Researcher: The target is a methionine–tRNA ligase from the Patescibacteria group, possibly just one domain: MNANIGLKPQIKFEDFAKVDMRIGTIVSAENVEDSEKLIKLQVDFGDLGKRQILSGIKQWFKPKSLIGKQAAFVINIGPRKMIGLESEGMILAVEYDGKIILIVPKKKAKNGSLIS

The starting antibody Fv is: VH: EVQLQESGPSLVKPSQTLSLTCSVTGDSKKIYYISWIRKFPGNKLEYMGYIGLLDNTFYHPSLKSRISITRDTSKNQYYLQLNSVTTEDTATYYCARGSMDYWGQGTSVTVSS VL: DIVLTQSPATLSVTPGDSVSLSCRASQSIRKALHWYQQKSHESPRLLIKYASELMSGIPSRFSGSGSGTDFTLSINSVETEDFGMYFCQQVYVRNQTFGGGTKLEIK

Predicted starting complex, target first:
């Protein structure tokens, strides 16, 4: 079902190195009242601090199920406003067969750990 | 069963914005991505772009300065906006679901003064 | 852009004949090629995905083969309902492209 998503163009390592990806722990989550799509996350990145991150994953996740989980995030994209709220990053997810699947570390990692 | 239906104006003047709607009815939970494709006179097909589940988009490079694909999940509608049209944008426009196994019937658009 | 060249442009046959339609890519697309049928005043109909995977509801007289740059759609014993346009599409890169089509017409 996802085979219609062709490859992106080739990039140089310099382009990849610009993307700052980190492990963070979701410490709070709540639905955004005026949105059919958005969950508002507070994410702990350890020494890098906490950030508010909005994600359009409401259809697939209840906020309670996210609290305490670690996940992979991009933190140098934004900030960007959505429904009057600010998002300072983006959670990474797999889109497969109508499902949204989060990317998580196999073992618990220190918050703020770099992904490369 | 999923049904897709394109709608919008059949005639647009040069330099204006073409706005089309793809309405999804039936089992809309089987829609993962919506693609827009157009067919020019002479049977040439062009893939214009898509929008996915997280509002992630791709646009054909030749159109990227003029095209916008959006959606409204509450209405099960997907939108194509093409700015600054010329007569070269005259085509039949289709929406299709991401597996490309189901297409709308198409809507004919003529760009003429 | 990855260019898909379909040949022949027109193929005239008698019902019962077996035919092969060609699609060639300007660079390798592995097996990321789809085949469509389009009849007059209808939307394209997906026949084959990923070079060789026959779609549900498509008659078994249709088959696809190929990999890399050279692809073939085969129709064994053409029936009158098979006449129309046939297009290939590459889905290897996000900037997807279509071939120019082959018209299958009655001789």
């Amino acid at each position: 079902m996802n085979a219609n998503i062709g490859l992106k163009p080739q990039i140089k390592f310099e382009d990849f190195a610009k993307v700052d990806m980190r492990i963070g722990t979701i410490v709070s989550a709540e639905n955004v009242e005026d949105s059919e799509k958005l969950i508002k996350l507070q994410v702990d990145f350890g020494d890098l601090g906490k950030r508010q991150i909005l994600s359009g994953i409401k259809q697939w996740f209840k906020p309670k199920s996210l609290i305490g989980k670690q996940a992979a995030f991009v933190i140098n994209i934004g900030p960007r406003k959505m429904i009057g709220l600010e998002s300072e990053g983006m959670i990474l997810a797999v889109e497969y067969d109508g499902k949204i699947i989060l990317i998580v570390p196999k073992k618990k990692a220190k918050n703020g750990s770099l992904i490369s | 069963e999923v049904q897709l239906q394109e709608s919008g104006p059949s005639l647009v003047k040069p330099s204006q914005t073409l706005s089309l709607t793809c309405s999804v009815t039936g089992d809309s939970k089987k829609i993962y991505y919506i693609s827009w494709i157009r067919k020019f006179p002479g049977n040439k097909l062009e893939y214009m772009g898509y929008i996915g589940l997280l509002d992630n988009t791709f646009y054909h490079p030749s159109l990227k300065s003029r095209i916008s694909i959006t959606r409204d999940t509450s209405k099960n509608q997907y939108y194509l906006q093409l700015n600054s049209v010329t007569t070269e944008d005259t085509a039949t426009y289709y929406c299709a679901r991401g597996s490309m196994d189901y297409w709308g019937q198409g809507t004919s658009v003529t760009v003429s003064s | 852009d990855i260019v898909l060249t379909q040949s022949p442009a027109t193929l005239s046959v008698t019902p019962g004949d077996s035919v092969s339609l060609s699609c060639r890519a300007s660079q390798s697309i592995r097996k990321a090629l789809h085949w469509y049928q389009q009849k007059s005043h209808e939307s394209p109909r997906l026949l084959i995905k990923y070079a060789s995977e026959l779609m549900s509801g498509i008659p078994s007289r249709f088959s696809g083969s190929g990999s890399g740059t050279d692809f073939t759609l085969s129709i064994n014993s053409v029936e009158t309902e098979d006449f129309g346009m046939y297009f290939c599409q590459q889905v290897y890169v996000r900037n997807q492209t279509f071939g120019g089509g082959t018209k299958l017409e009655i001789k």

Where does it sit?

Modeller: The site spans the target's N-terminal stretch, M1 to P9, strand residues including E95 and I100, and loop residues such as E36, K37, Q59, W60 and G98. Antibody residues carry a VH or VL label, and numbering is sequential along each chain. All structures and binding outcomes here are computed predictions, not measurements.

Researcher: What happens with VH L53K, VL Y50H and VL V91D together?

Modeller: VH L53, in CDR-H2, rests against target W60, G98 and I100. VL Y50 in CDR-L2 grazes target N4, and VL V91 in CDR-L3 grazes N4 and G6. The mutant is predicted to be very harmful. It has no reliable pose, so its contacts are unknown. Putting charge against a hydrophobic patch may be costly, but no swap can be singled out.

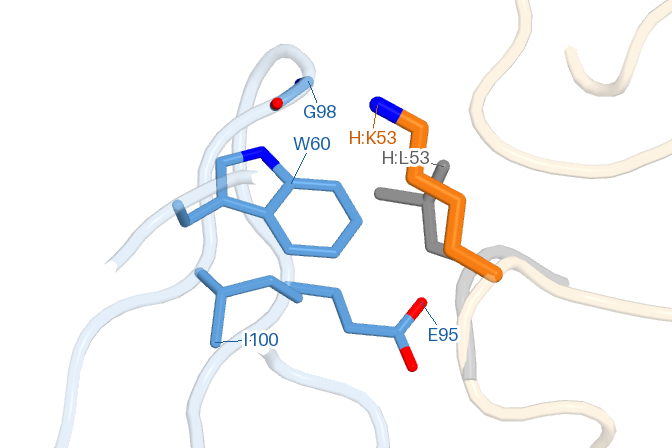
VH L53K is laid onto the earlier pose near target W60, E95, G98 and I100, with the old side chain gray, the new one orange and target residues blue. In every panel, a dashed line is a polar contact in that particular model; only those that persist from model to model count as bonds in the text.

Researcher: And VH D55E alone?

Modeller: This CDR-H2 aspartate forms a salt bridge with target K37. Lengthening it is predicted to be harmless, with no real gain, so the start remains the current lead. Glutamate keeps the bridge and adds packing against K37, suggesting that either acid serves.

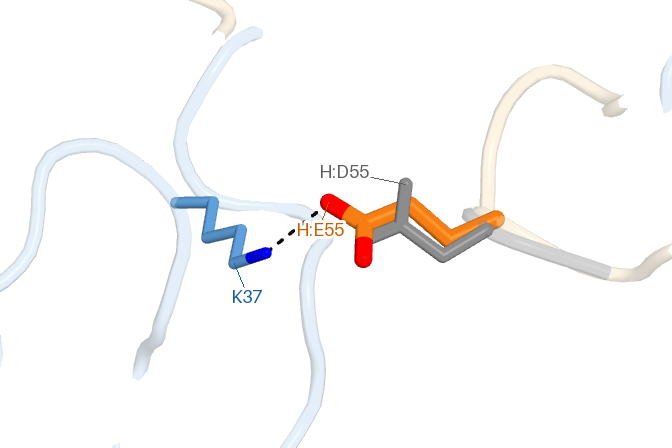
VH D55E is shown beside target K37.

Researcher: How about VH I31P, VH G52S and VL R94Q?

Modeller: Neither VH I31 in CDR-H1 nor VH G52 in CDR-H2 has a stable contact. VL R94, in CDR-L3, touches target I5, G6 and K8 and pairs backbones with L7. This combination is predicted to be helpful and becomes the current lead. VH S52 hydrogen-bonds to target E95, while VH P31 has no consistent partner. VL Q94 keeps the L7 and K8 contacts without placing a positive charge beside that lysine. The new bond and reduced repulsion may both contribute.

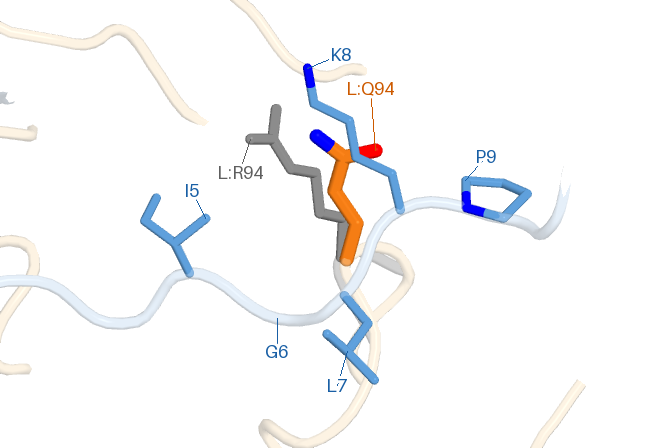
VL R94Q appears with target I5 through P9.

Researcher: What about VH K30R, VH S52Y and VL Y92N?

Modeller: VH K30 has no lasting contact, VH S52 bonds to target E95, and VL Y92 in CDR-L3 lies against target L7, pairing with its backbone. The prediction is that these swaps are very harmful. VH R30 skims target W60 and G98, and VL N92 keeps only the backbone bond. VH Y52 bonds to target N2 and the E95 backbone, while VH Y33 loses E95 and VH G98 loses a backbone bond to target N4. Crowding by the new tyrosine and lost L7 packing are both plausible causes.

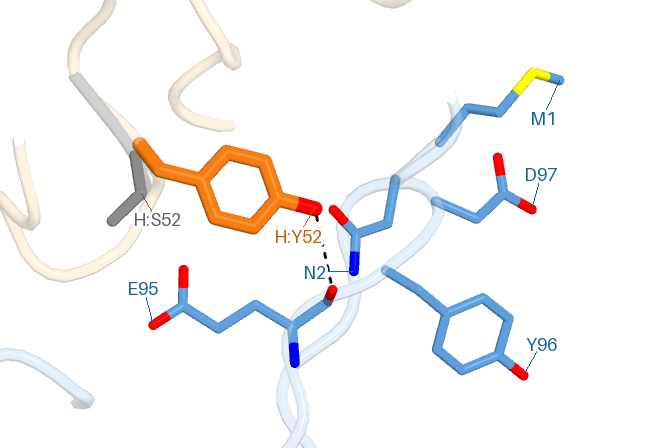
VH S52Y is drawn with target M1, N2, E95, Y96 and D97.

Researcher: What does VH S99Y do?

Modeller: In the current lead, this CDR-H3 serine only brushes target M1 through N4. Tyrosine is predicted to be harmless but no better, and is not kept. It lies against M1 and N2 and hydrogen-bonds to N2 and N4, but VH G98 loses its backbone bond to N4, perhaps cancelling the gain.

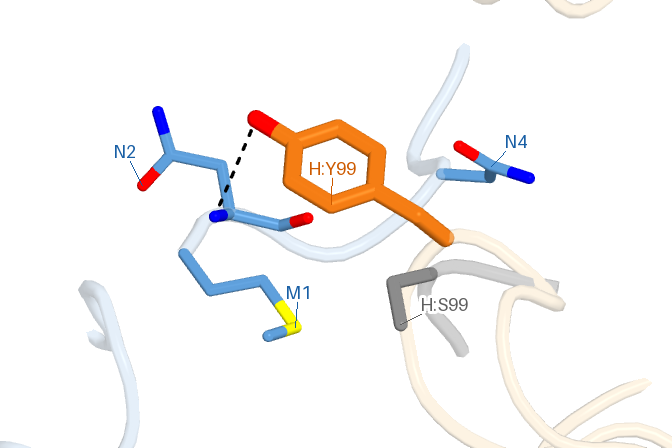
VH S99Y is shown with target M1, N2 and N4.

Researcher: Suppose VH Y33N, VH S52D and VL Y92W come together.

Modeller: VH Y33, in CDR-H1, touches target A3, I5 and E95. Both it and VH S52 hydrogen-bond to E95, while VL Y92 contacts target L7. The set is predicted to be harmful. VL W92 preserves the L7 contacts, but VH N33 reaches only A3 and VH D52 has no stable partner. VH L53, L54 and N56 also lose interactions with E95. The aspartate may repel that glutamate, though its effect is not isolated.

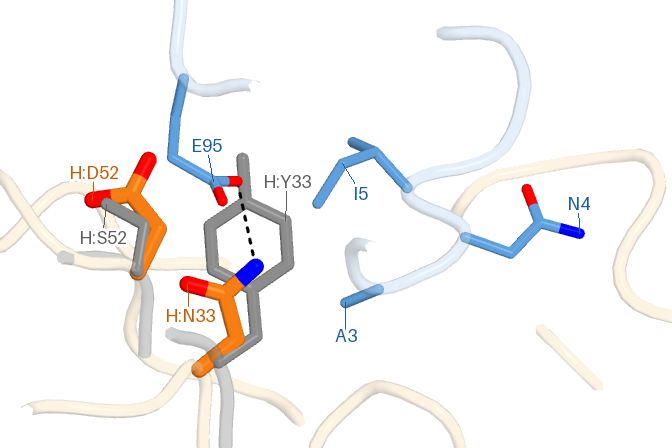
VH Y33N and VH S52D appear with target A3, N4, I5 and E95.

Researcher: And VH L53R with VL Q94N?

Modeller: VH L53 nestles against target W60, E95, G98 and I100, and VL Q94 contacts target L7 and K8. Together the swaps are predicted to be very harmful. The arginine loses packing with E95 and I100, VH N56 loses its E95 bond, and VL N94 trades K8 for target G6. VH K29 and K30 gain contacts around target Q59 and W60, apparently without compensating. A charged group may fit poorly near I100, but either swap could be responsible.

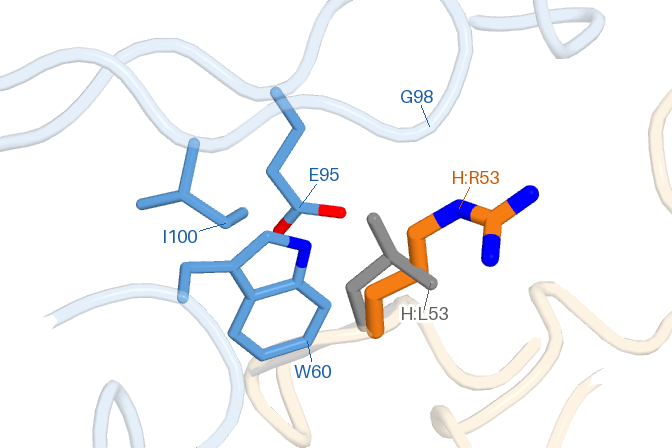
VH L53R is shown among target W60, E95, G98 and I100.

Researcher: How does VH Y33H fare?

Modeller: The tyrosine touches target A3, I5 and E95, hydrogen-bonding to the last. Histidine is predicted to be helpful, and this mutant becomes the current lead. It keeps A3 and I5 but gives up E95, while VL Y50 gains a hydrogen bond to target N4. The tyrosine's bond therefore looks dispensable, and a smaller ring may fit the N-terminal stretch better.

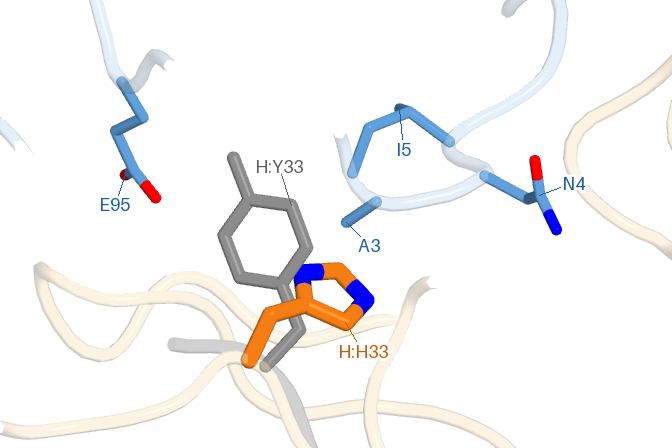
VH Y33H is drawn beside target A3, N4, I5 and E95.

Researcher: What about VH S99G?

Modeller: The serine now rests on target M1. Removing its side chain is predicted to be harmless, without benefit, so the current lead stands. Glycine's backbone bonds to target N2 and N4, but VH G98 and VL Y50 lose their N4 bonds and VH H33 loses target I5. It looks like an even trade.

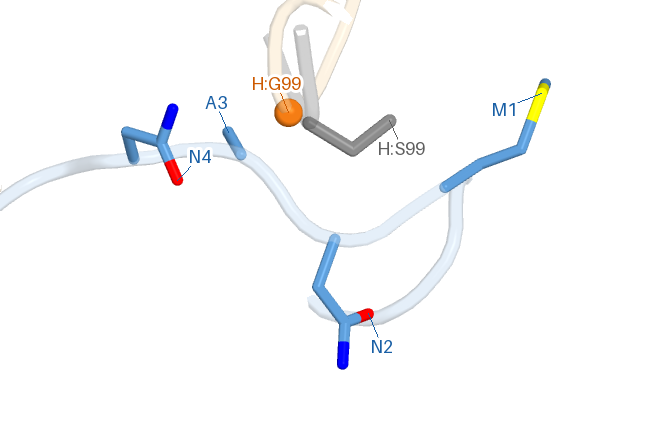
VH S99G appears with target M1 through N4.

Researcher: And VH Y50L, L53D and S99Y combined?

Modeller: VH Y50, in CDR-H2, leans on target I5. VH L53 covers the patch around target W60 and I100, and VH S99 touches target M1. This mutant is predicted to be very harmful. VH Y99 spreads over M1 to A3, but VH L50 scarcely reaches I5. VH D53 packs only against W60 and brings negative charge near target E95. Repulsion and lost hydrophobic contact probably share the cost.

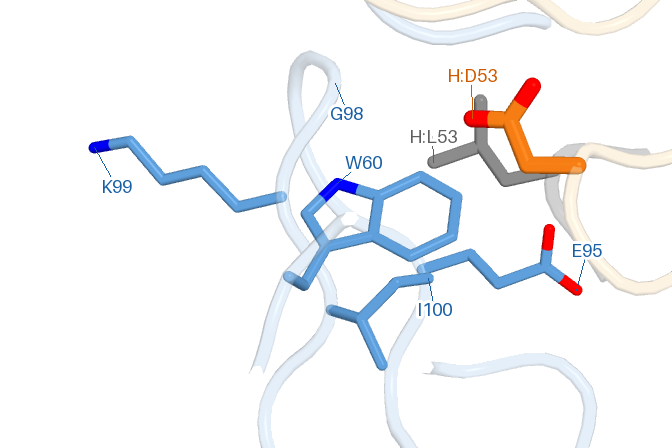
VH L53D is shown with target W60, E95, G98, K99 and I100.

Researcher: What if VH Y32Q accompanies VH D55E?

Modeller: VH Y32, in CDR-H1, has no persistent contact in the current lead, and VH D55 bridges to target K37. The pair is predicted to be helpful, and both swaps carry forward. VH E55 keeps the bridge and adds packing, VH Q32 grazes target M1, and VL Y50 loses its bond to target N4. VH D55E alone is neutral in the starting design, which hints at a role for the glutamine, but the backgrounds differ and the contacts do not clearly explain the gain.

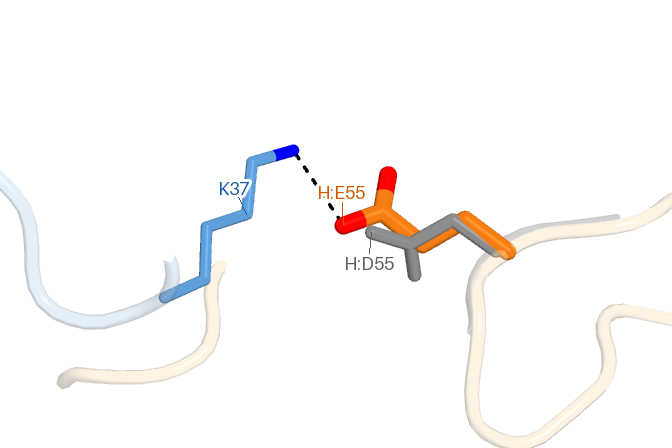
VH D55E is drawn next to target K37.

Researcher: What comes of VH Y50K?

Modeller: The tyrosine lies against target I5. Replacing it is predicted to be very harmful. Lysine leaves I5 and only skims target N4, while VL H34 and VL Q96 lose their hydrogen bonds to N4. The ring probably helps position the N-terminal stretch for VL to grip.

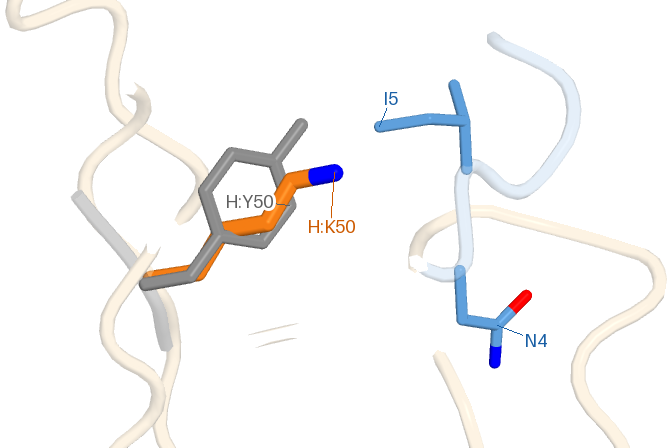
VH Y50K appears beside target N4 and I5.

Researcher: And VH L53A?

Modeller: The leucine contacts target W60, E95, G98 and I100, with a backbone bond to E95. Alanine is predicted to be harmful. It retains that bond but packs only against W60, although VH K30 now touches target Q59 and W60. Since no charge is introduced, the leucine's hydrophobic bulk itself seems to matter.

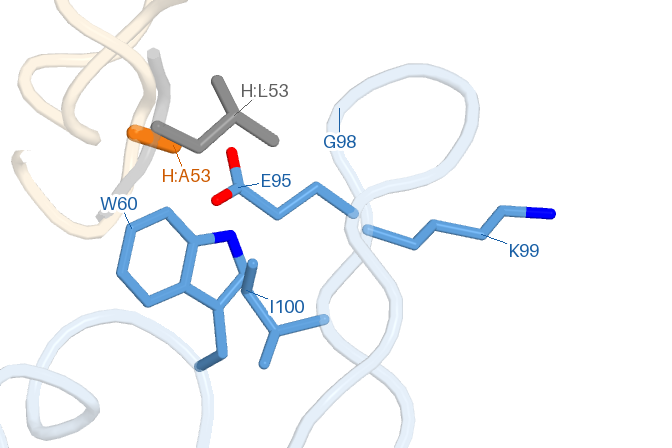
VH L53A is shown among target W60, E95, G98, K99 and I100.

Researcher: How about VL V91F?

Modeller: The valine now sits against target N4. Phenylalanine is predicted to be harmless, offering no advantage, and is not adopted. It touches the same residue, so the larger side chain apparently fits without finding another partner.

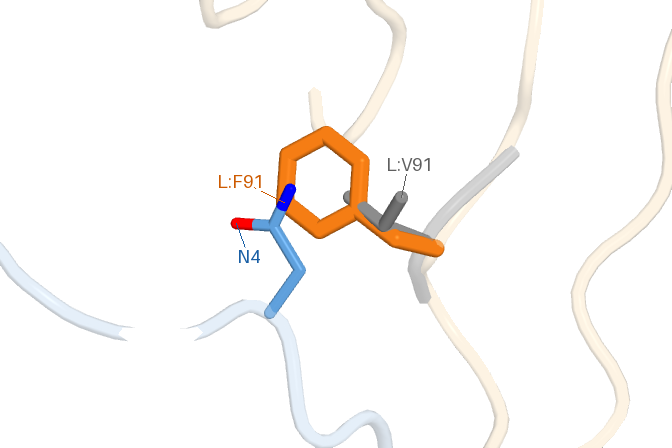
VL V91F is drawn with target N4.

Researcher: What does VH G98M do?

Modeller: This CDR-H3 glycine lightly touches target N2, A3 and N4. The swap is predicted to be harmful. Methionine presses against A3, N4 and I5, but VH H33 loses A3, and VL H34 and VL V91 lose N4. The added bulk seems to displace more useful contacts.

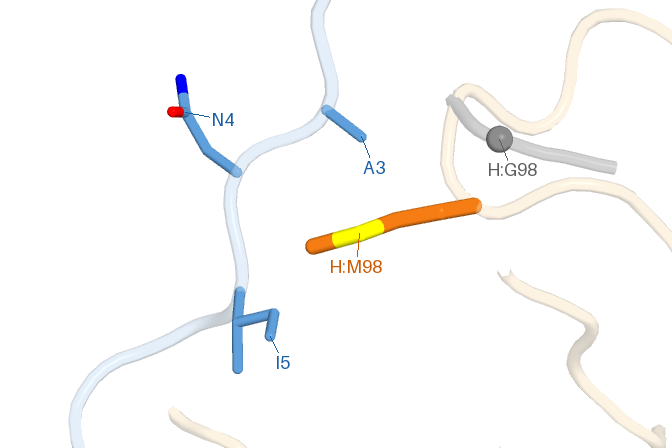
VH G98M appears with target A3, N4 and I5.

Researcher: Which design is best overall?

Modeller: The one carrying VH I31P, Y32Q, Y33H, G52S and D55E, plus VL R94Q. It is predicted to bind far better than the start, with a confidently modelled interface: VH: EVQLQESGPSLVKPSQTLSLTCSVTGDSKKPQHISWIRKFPGNKLEYMGYISLLENTFYHPSLKSRISITRDTSKNQYYLQLNSVTTEDTATYYCARGSMDYWGQGTSVTVSS VL: DIVLTQSPATLSVTPGDSVSLSCRASQSIRKALHWYQQKSHESPRLLIKYASELMSGIPSRFSGSGSGTDFTLSINSVETEDFGMYFCQQVYVQNQTFGGGTKLEIK

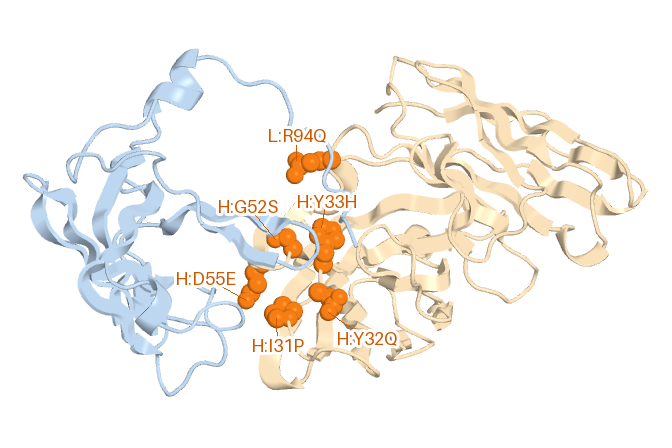
The whole final complex shows the target in pale blue and the binder in pale orange, with side chains that differ from the start as orange spheres.

Researcher: So what does this target want from a binder?

Modeller: The predictions favor leucine at VH 53 against target W60, G98 and I100, with target E95 held by neutral hydrogen-bond donors: VH S52, VH N56 and the backbone of VH L53 and L54. Either acid at VH 55 suits target K37.

Along the target's N-terminus, they favor tyrosine at VH 50 on I5 and histidine at VH 33 on A3 and I5. Glycine at VH 98 appears to leave room for N4, which VL H34 and Q96 hydrogen-bond. VL Y92 and Q94 pair with the L7 backbone, the glutamine staying neutral beside K8. VH 99 and VL 91 tolerate the single swaps tried.

They disfavor shrinking VH 53, lysine at VH 50 and bulk at VH 98. Charge at VH 53 and a bulky or acidic VH 52 also look unfavorable, though that evidence comes only from combined swaps.